# A Nanobody on an Acidic Helix: Eighteen Variants in the Binding Loops

An acidic patch on a protein poses a two-sided problem for a binder. Carboxylates attract positive charge and hydrogen bonds, yet they sit among greasy and aromatic neighbors that reward close packing, and a side chain that serves one need can spoil the other. The target here is an AsnC-like helix-turn-helix protein from Defluviimonas, and the sequence shown may be only one domain of it. At the site, Asp20 and Asp24 lie on a helix beside Tyr16, Gly17, Ala19 and Ala21, and Glu26 follows in a loop.

The binder is a nanobody, numbered sequentially along the chain shown. No experiment stands behind what follows: the structures are computed, and each effect was judged by how a structure prediction model rated the interface.

Target sequence: MRCVFVQFRCHPGQTYGVADAIYDREVVSELYSTSGEYDLMAKVYVPEDADVGHWLNEKLFDIPGISRTLTTMTFRAF

Starting nanobody: QVQLQESGGGLVQPGGSLTLSCAASGYDSNRYARGWFRQAPGKENEGVAAISFFGFRTTYADSVKGRFTISRDNAKDTVYLRMNSLKPEDTAIYYCASGLPSSRLPSTPSYWGQGTQVTVSS

Folding the sequences together gives this model.
């Protein structure tokens, strides 16, 4: 499994509904509300042999209420 | 340690209504989906309803859809099950549960209440 971080910008008033929907996909290990340009940050484990972009689109990015995403790839935890 | 306390069970006539409540105490800062499960005599435990942390998503067993409504009040750490149009088949011990991974059913909750009896009969 590869660890990636995904930030979500949500349409006004939809952040809590998006957060509930993200949890129901059962693919995130941690989810936080955040300040700044994005409203949510998720820690996600993606299968080593998966195309990360395609996998995230199938698992998360079809949720209504998301306006933008930012995926940060990781290489090694210290 | 999470403790769950159900209330609101009892005896009701067919077609009647009850509302169950479940207050959580000792709850840590971790957020959970919550649910109601039931066990009738001679039957296996059945997931009845589940609700997501913020309450935007709910799931119901087919046998109760349209009759039961789950809701939550996070300020009170309490989840509710409003049961309308009750049938004799709804007779069971009802358990509130916490530590569900999501609002989906079937589910494996981490914490259970002691249960409250609901009896639907003439």
């Amino acid at each position: 499994m590869r660890c990636v971080f995904v930030q979500f910008r949500c349409h006004p008033g939809q952040t809590y509904g998006v957060a509930d929907a993200i949890y129901d996909r059962e693919v995130v290990s941690e989810l936080y509300s955040t300040s700044g340009e994005y409203d949510l940050m998720a820690k996600v484990y993606v299968p080593e042999d998966a195309d990360v972009g395609h996998w995230l689109n199938e698992k998360l990015f079809d949720i209504p209420g998301i306006s933008r995403t930012l995926t940060t790839m990781t290489f090694r935890a210290f | 340690q999470v403790q769950l306390q159900e209330s609101g069970g009892g005896l009701v006539q067919p077609g009647g209504s009850l509302t169950l409540s479940c207050a959580a105490s000792g709850y840590d800062s971790n957020r959970y989906a919550r649910g109601w499960f039931r066990q009738a005599p001679g039957k296996e435990n059945e997931g009845v309803a589940a609700i997501s942390f913020f309450g935007f998503r709910t799931t119901y067993a087919d046998s109760v859809k349209g009759r039961f409504t789950i809701s939550r009040d996070n300020a009170k750490d309490t989840v509710y099950l409003r049961m309308n149009s009750l049938k004799p088949e709804d007779t069971a011990i009802y358990y509130c549960a916490s530590g569900l991974p999501s609002s989906r059913l079937p589910s494996t909750p981490s914490y259970w209440g002691q249960g409250t009896q609901v009896t639907v009969s003439s």

In the starting model, the second binding loop (CDR2) lay against the helix. Ser52, Phe54, Gly55 and Phe56 all hydrogen-bonded to Asp20, the last three through their backbones, and Arg57 formed a salt bridge with Asp24. The third loop (CDR3) reached Asp24 and Glu26 through Ser102, Ser103 and Arg104. This design was the first baseline. Each variant below was compared with the baseline of its moment.

1. The first variant carried S52R + F54R + F56T, all in CDR2. Ser52 hydrogen-bonded to Asp20 and packed on it. Phe54 packed on Tyr16, Ala19 and Asp20, while Phe56 packed on Tyr16, Gly17 and Asp20. The triple swap was predicted to bind far worse, so the baseline stayed as it was. The model could not place any of the three new side chains reliably. A likely reason is that two long, charged arginines are poor replacements for a small serine and a packed aromatic ring, though the three effects cannot be separated.

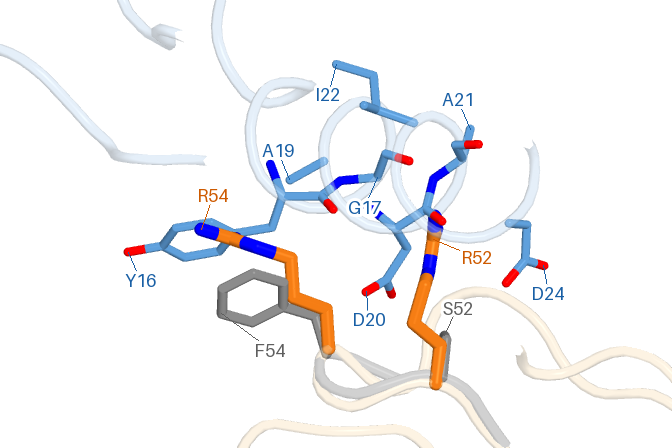
S52R and F54R, laid onto the earlier design's pose near target residues Tyr16, Ala19, Asp20 and Asp24, with old side chains gray, new ones orange and the target blue. In every panel, a dashed line is a polar contact in that particular model; the text goes by what most predictions agree on, which may be fewer bonds.

2. The next variant was R57H. Arg57, near the end of CDR2, packed on Asp20, Ala21 and Asp24 and held its salt bridge with Asp24. With histidine there, the modelled interaction got weaker, and the baseline was kept. His57 had no dependable position. Histidine is shorter than arginine and mostly uncharged at neutral pH, so it probably offered Asp24 less charge and the helix less surface.

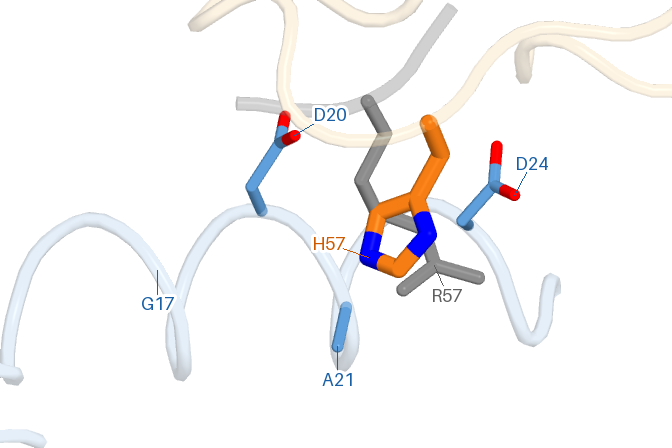
R57H beside target residues Gly17, Asp20, Ala21 and Asp24.

3. R104P changed CDR3, where the side chain of Arg104 hydrogen-bonded to the backbone of Asp24 and formed a salt bridge with Glu26. This variant was predicted to bind worse and was set aside. Pro104 was not confidently placed. Whatever its position, proline has no charge to offer Glu26 and no side-chain group that can hydrogen-bond, which is the probable cause.

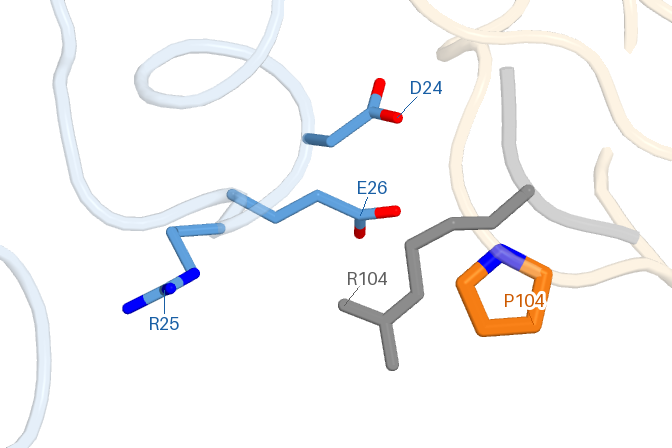
R104P, laid onto the earlier design's pose near target residues Asp24, Arg25 and Glu26.

4. R57Y returned to the position that packs on Asp20, Ala21 and Asp24 and bridges to Asp24. The predicted binding was about the same, and the baseline did not change. Tyr57 packed on Asp20 and Ala21 but lost the salt bridge. Elsewhere, the backbone of Phe53 gained a hydrogen bond to Asp20, and Pro101 now packed on Glu26. The broad aromatic ring, together with these gains, may have made up for the missing charge.

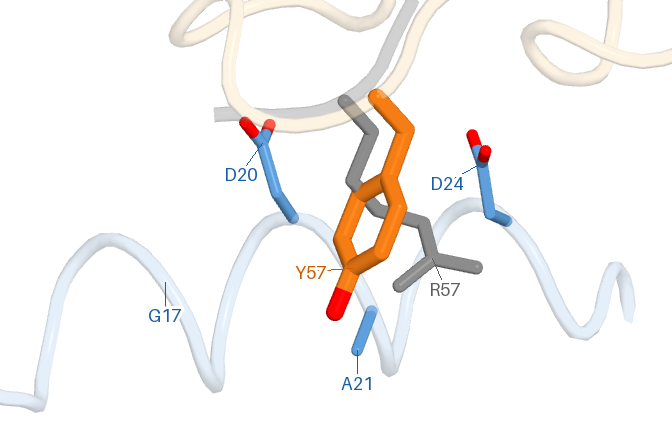
R57Y beside target residues Gly17, Asp20, Ala21 and Asp24.

5. R31K moved to the first loop (CDR1), where Arg31 made only a marginal contact with the target's Tyr23. The variant was predicted to bind about as well as the baseline, which therefore stayed in place. Lys31 made no lasting contact with the target. Exchanging one positively charged side chain for another, at a position that did little in the model, would be expected to change little.

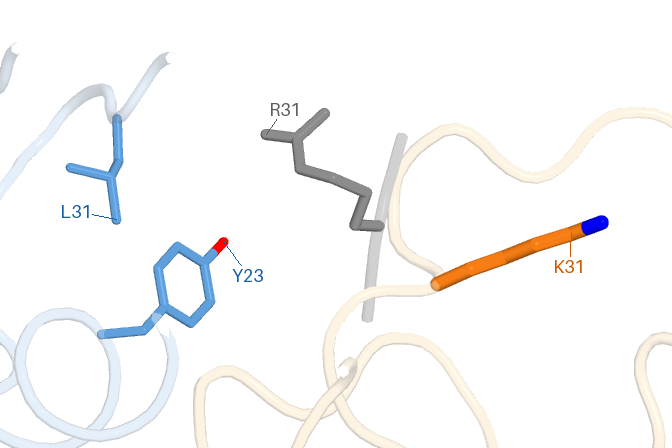
R31K near target residues Tyr23 and Leu31.

6. P101T altered the start of the CDR3 contact region. Pro101 just grazed Tyr23 in the baseline. The swap nevertheless weakened the modelled interaction, and it was not carried forward. Thr101 could not be positioned with confidence. The contacts do not explain this result, since the proline had so little to lose.

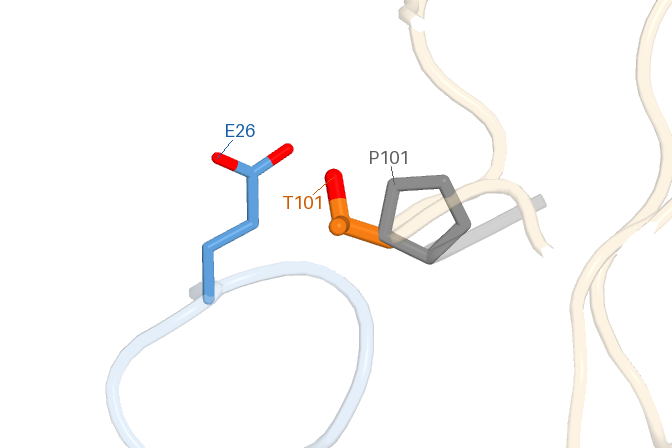
P101T near target residue Glu26.

7. R104K replaced the arginine whose side chain hydrogen-bonded to the backbone of Asp24 and paired with Glu26. Here the variant was predicted to bind better, and it became the new baseline. Lys104 kept the hydrogen bond to the backbone of Asp24, but the salt bridge with Glu26 was absent from this model. The positive charge was preserved, yet the contacts alone do not show why lysine should be rated above arginine.

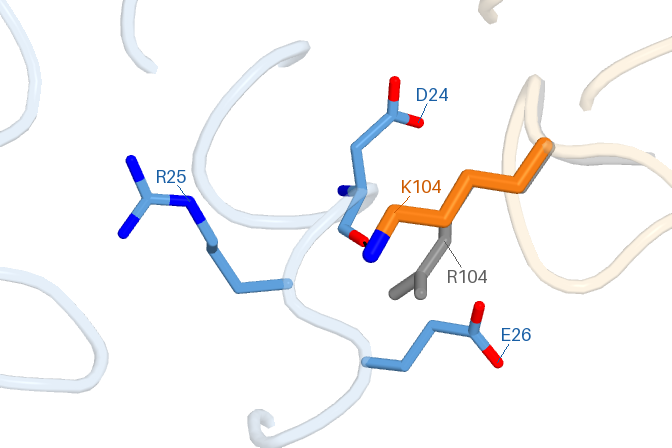
R104K beside target residues Asp24, Arg25 and Glu26.

8. G55N was tested on the Lys104 baseline. Gly55 sits in the middle of CDR2, and its backbone hydrogen-bonded to Asp20. With asparagine there, the variant was predicted to bind much worse, and the baseline held. Asn55 had no trustworthy position in the model. Glycine has no side chain, so the added bulk probably disturbed a close approach to the helix.

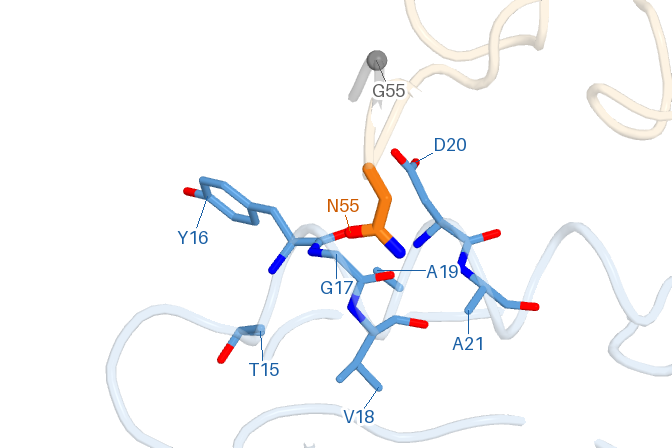
G55N, laid onto the earlier design's pose near target residues Tyr16, Gly17, Ala19 and Asp20.

9. F56S removed the ring that packed on Tyr16, Gly17 and Asp20, at a residue whose backbone also hydrogen-bonded to Asp20. The modelled interaction became weaker, and Phe56 was retained. The model gave Ser56 no clear placement. Serine can hydrogen-bond, but it is small and has little surface to set against Tyr16 and Gly17, which may account for the loss.

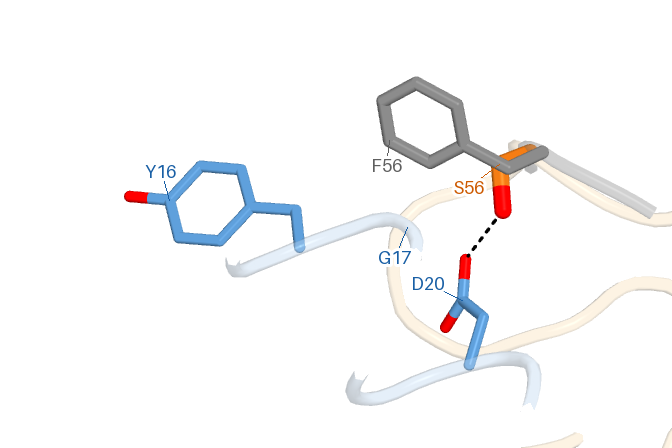
F56S beside target residues Tyr16, Gly17 and Asp20.

10. R57K kept a positive charge at the residue that packed on Asp20, Ala21 and Asp24 and bridged to Asp24. Even so, the variant was predicted to bind worse, and Arg57 stayed. Lys57 was not reliably located. Lysine lacks the broad, flat end group of arginine, so charge without that surface was perhaps not enough. This fits the tyrosine variant, which had a flat surface without the charge and held level.

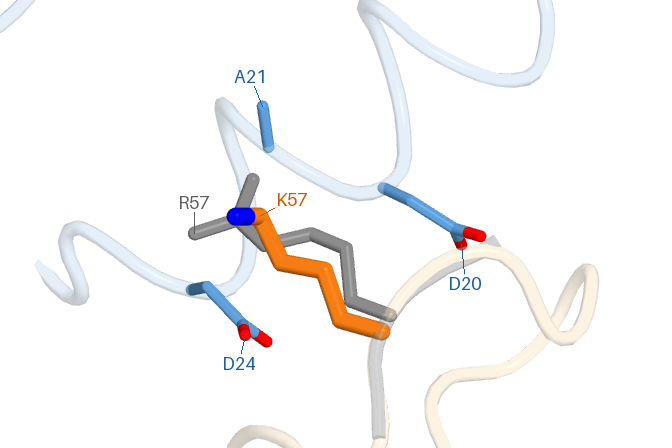
R57K beside target residues Asp20, Ala21 and Asp24.

11. F54L + F56W + S102Y joined two CDR2 swaps to one in CDR3. Phe54 packed on Tyr16, Ala19 and Asp20; Phe56 packed on Tyr16, Gly17 and Asp20; Ser102 packed on Asp24 and Glu26 and hydrogen-bonded to Glu26. Together the swaps were predicted to weaken binding severely, and none was kept. All three new side chains lacked a confident position. Every swap changed the size of a side chain already in contact, so a poorer fit is plausible, but no single one can be blamed.

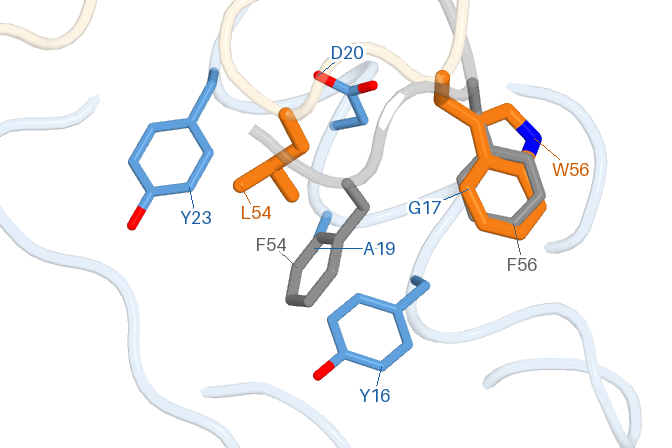
F54L and F56W near target residues Tyr16, Gly17, Ala19, Asp20 and Tyr23.

12. G55R put a long, positively charged side chain where glycine had offered only a backbone hydrogen bond to Asp20. The variant was predicted to bind far worse, and Gly55 remained. Arg55 was left without a settled pose. Opposite charge near Asp20 did not rescue the swap, so, as with asparagine, side-chain bulk at this position is the likelier problem.

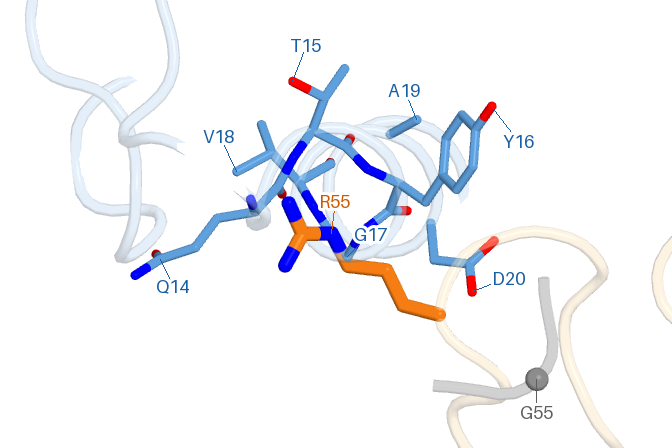
G55R, laid onto the earlier design's pose near target residues Tyr16, Gly17, Ala19 and Asp20.

13. F54V + R57G + P101H affected both loops. Phe54 packed on Tyr16, Ala19 and Asp20, Arg57 bridged to Asp24, and Pro101 made slight contact with Tyr23 and Glu26. The combination greatly weakened the modelled interaction, and the baseline was unchanged. None of the new residues was placed with certainty. Valine has less surface than phenylalanine, and glycine has neither the charge nor the reach of arginine. These losses probably contributed, in shares that cannot be assigned.

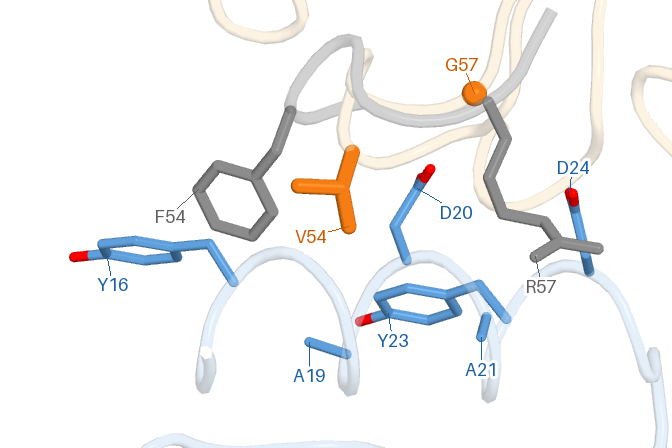
F54V and R57G near target residues Tyr16, Ala19, Asp20, Ala21 and Asp24.

14. S102K tested a positive charge in CDR3, where Ser102 packed on Asp24 and Glu26 and hydrogen-bonded to Glu26. Despite those acidic neighbors, the variant was predicted to bind much worse, and serine was retained. The model did not settle on a position for Lys102. A long side chain in place of a small one may simply not have fitted.

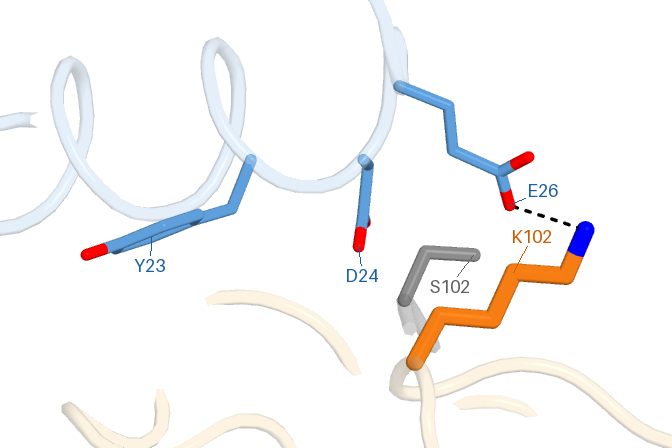
S102K near target residues Tyr23, Asp24 and Glu26.

15. F54V + F56H + K104Y changed both CDR2 phenylalanines, which packed on Tyr16 and Asp20 among others, and the lysine whose side chain hydrogen-bonded to the backbone of Asp24. Binding was predicted to be far worse, and the baseline stood. No reliable contacts could be read for Val54, His56 or Tyr104. The variant gave up hydrophobic surface in CDR2 and positive charge in CDR3, and either loss, or both, could be responsible.

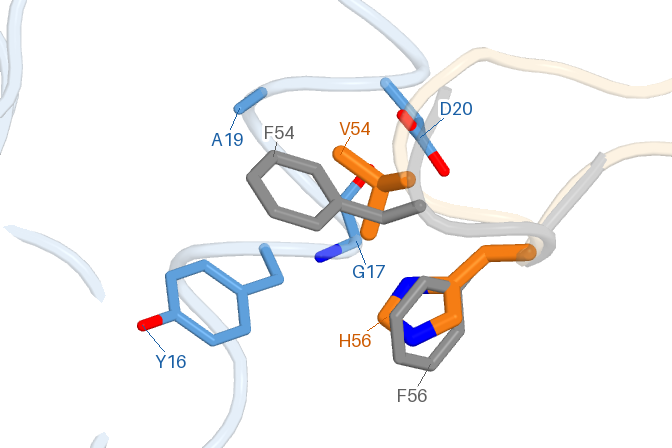
F54V and F56H, laid onto the earlier design's pose near target residues Tyr16, Gly17, Ala19 and Asp20.

16. R57D + S102Y + S103G began with the arginine that bridged to Asp24. It also replaced Ser102, which hydrogen-bonded to Glu26, and Ser103, which hydrogen-bonded to Asp24 through both its backbone and its side chain. The modelled interaction was much weaker, and the swaps were dropped. The three replacements had no well-defined positions. Aspartate at 57 would set negative charge near negative charge, a likely source of repulsion, although the other two swaps may also have done harm.

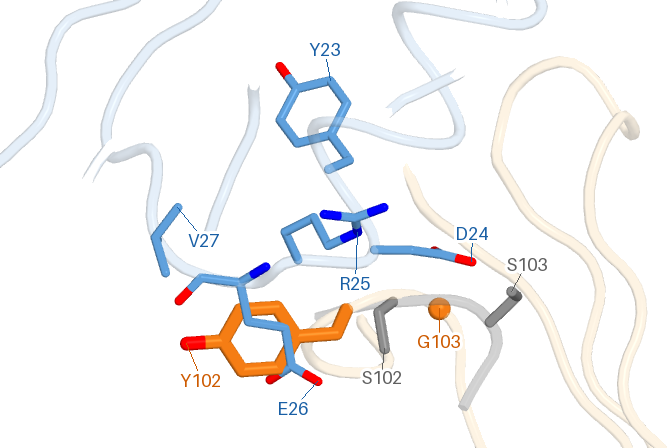
S102Y and S103G, laid onto the earlier design's pose near target residues Tyr23, Asp24 and Glu26.

17. N30K + R31I + R34M fell in or beside CDR1, where none of the three original residues kept a steady contact with the target. This variant was predicted to bind better and became the new baseline. Ile31 now lightly touched Tyr23 and Leu31, while Lys30 and Met34 made no steady contact. A hydrophobic side chain suits Leu31 better than a charged one does, which may be part of the reason, but the three swaps were never tested apart.

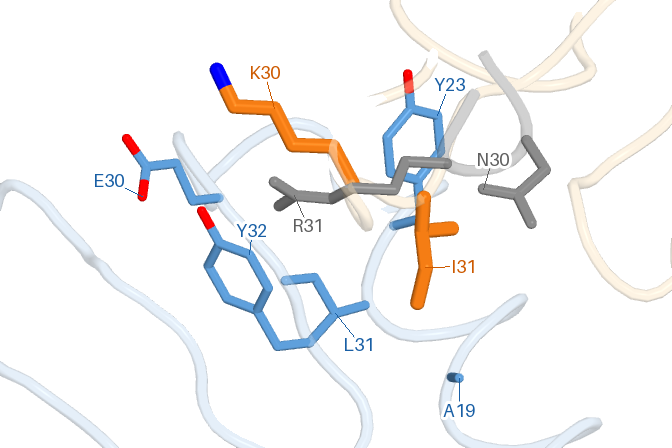
N30K and R31I near target residues Tyr23, Glu30, Leu31 and Tyr32, with the old binder laid onto the new pose.

18. F56T was made on that baseline. Phe56 packed on Tyr16, Gly17 and Asp20, and its backbone hydrogen-bonded to Asp20. The variant was predicted to bind far better and became the baseline. Thr56 still packed on Tyr16 and Gly17, kept the backbone hydrogen bond, and added one from its side chain to Asp20. In CDR1, Ser29 and Ile31 now packed on Tyr32, and Ile31 and the target's Leu31 formed a backbone-to-backbone hydrogen bond. Against this, Gly55 lost its hydrogen bond to Asp20, and Ser102 lost its contacts with Asp24 and Glu26. Threonine combines a hydroxyl with a methyl group, which may be why it could serve both Asp20 and Tyr16.

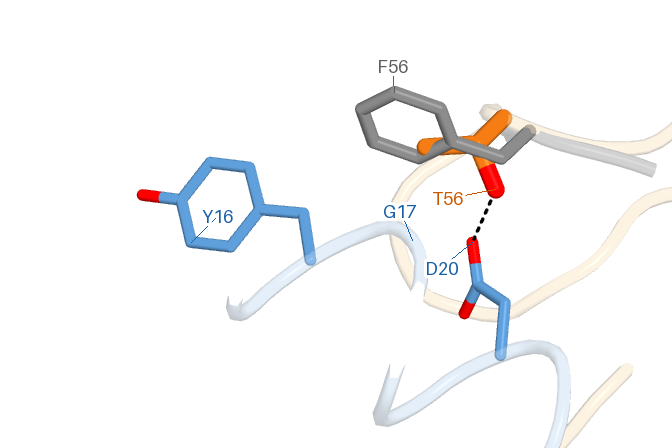
F56T beside target residues Tyr16, Gly17 and Asp20.

The overall best design is therefore the variant from paragraph 18. It carries R104K, N30K + R31I + R34M and F56T, and it is predicted to bind far better than the starting nanobody.

Best design: QVQLQESGGGLVQPGGSLTLSCAASGYDSKIYAMGWFRQAPGKENEGVAAISFFGTRTTYADSVKGRFTISRDNAKDTVYLRMNSLKPEDTAIYYCASGLPSSKLPSTPSYWGQGTQVTVSS

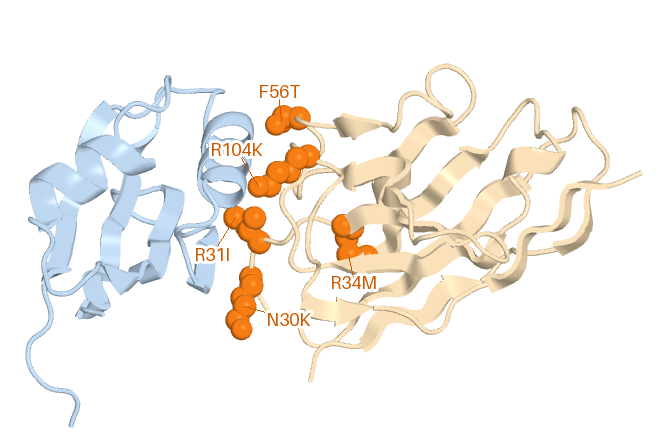
The whole final complex, with the target pale blue, the binder pale orange, and the side chains that differ from the start shown as orange spheres.

What, then, do the predictions favor against this target? The core of the modelled interface is CDR2 on the helix. Asp20 is met by hydrogen bonds from Ser52, Phe53, Phe54 and Thr56. Position 54 appears to want a large hydrophobic side chain against Tyr16 and Ala19. Arginine, leucine and valine all appeared there in losing variants, though always alongside other swaps. Position 55 has the clearest rule: keep glycine, since both single replacements were predicted to be far worse.

Position 56 depends on its surroundings. Threonine was strongly favored by itself once the CDR1 swaps were present, but it also appeared in the failed first triple, and serine was disfavored before CDR1 changed. A side chain that can both pack on Tyr16 and hydrogen-bond to Asp20 is the best current reading. At position 57, arginine supplies charge for Asp24 and a broad surface for the helix. Tyrosine was a fair substitute, whereas histidine and lysine were not.

In CDR3, the predictions favor a small residue at 102, where lysine alone was strongly disfavored, and they favor proline over threonine at 101. Position 104 favors lysine, then arginine, with proline worse than arginine. In the final model, Lys104 forms a salt bridge with Glu26, while Ser102 hydrogen-bonds to Asp24. Ser103 packs on Asp24, but its only replacement came in a triple, so its importance remains open.

CDR1 offers a second area of contact. In the final model, Lys30 packs on Glu30 and Tyr32, and Ile31 on Leu31 and Tyr32, which suggests a positive residue beside a hydrophobic one, with the credit still shared among three swaps. The main things to avoid are bulk at positions 55 and 102, and the assumption that positive charge alone will satisfy an acidic site. On these predictions, charge helps only where the side chain also fits.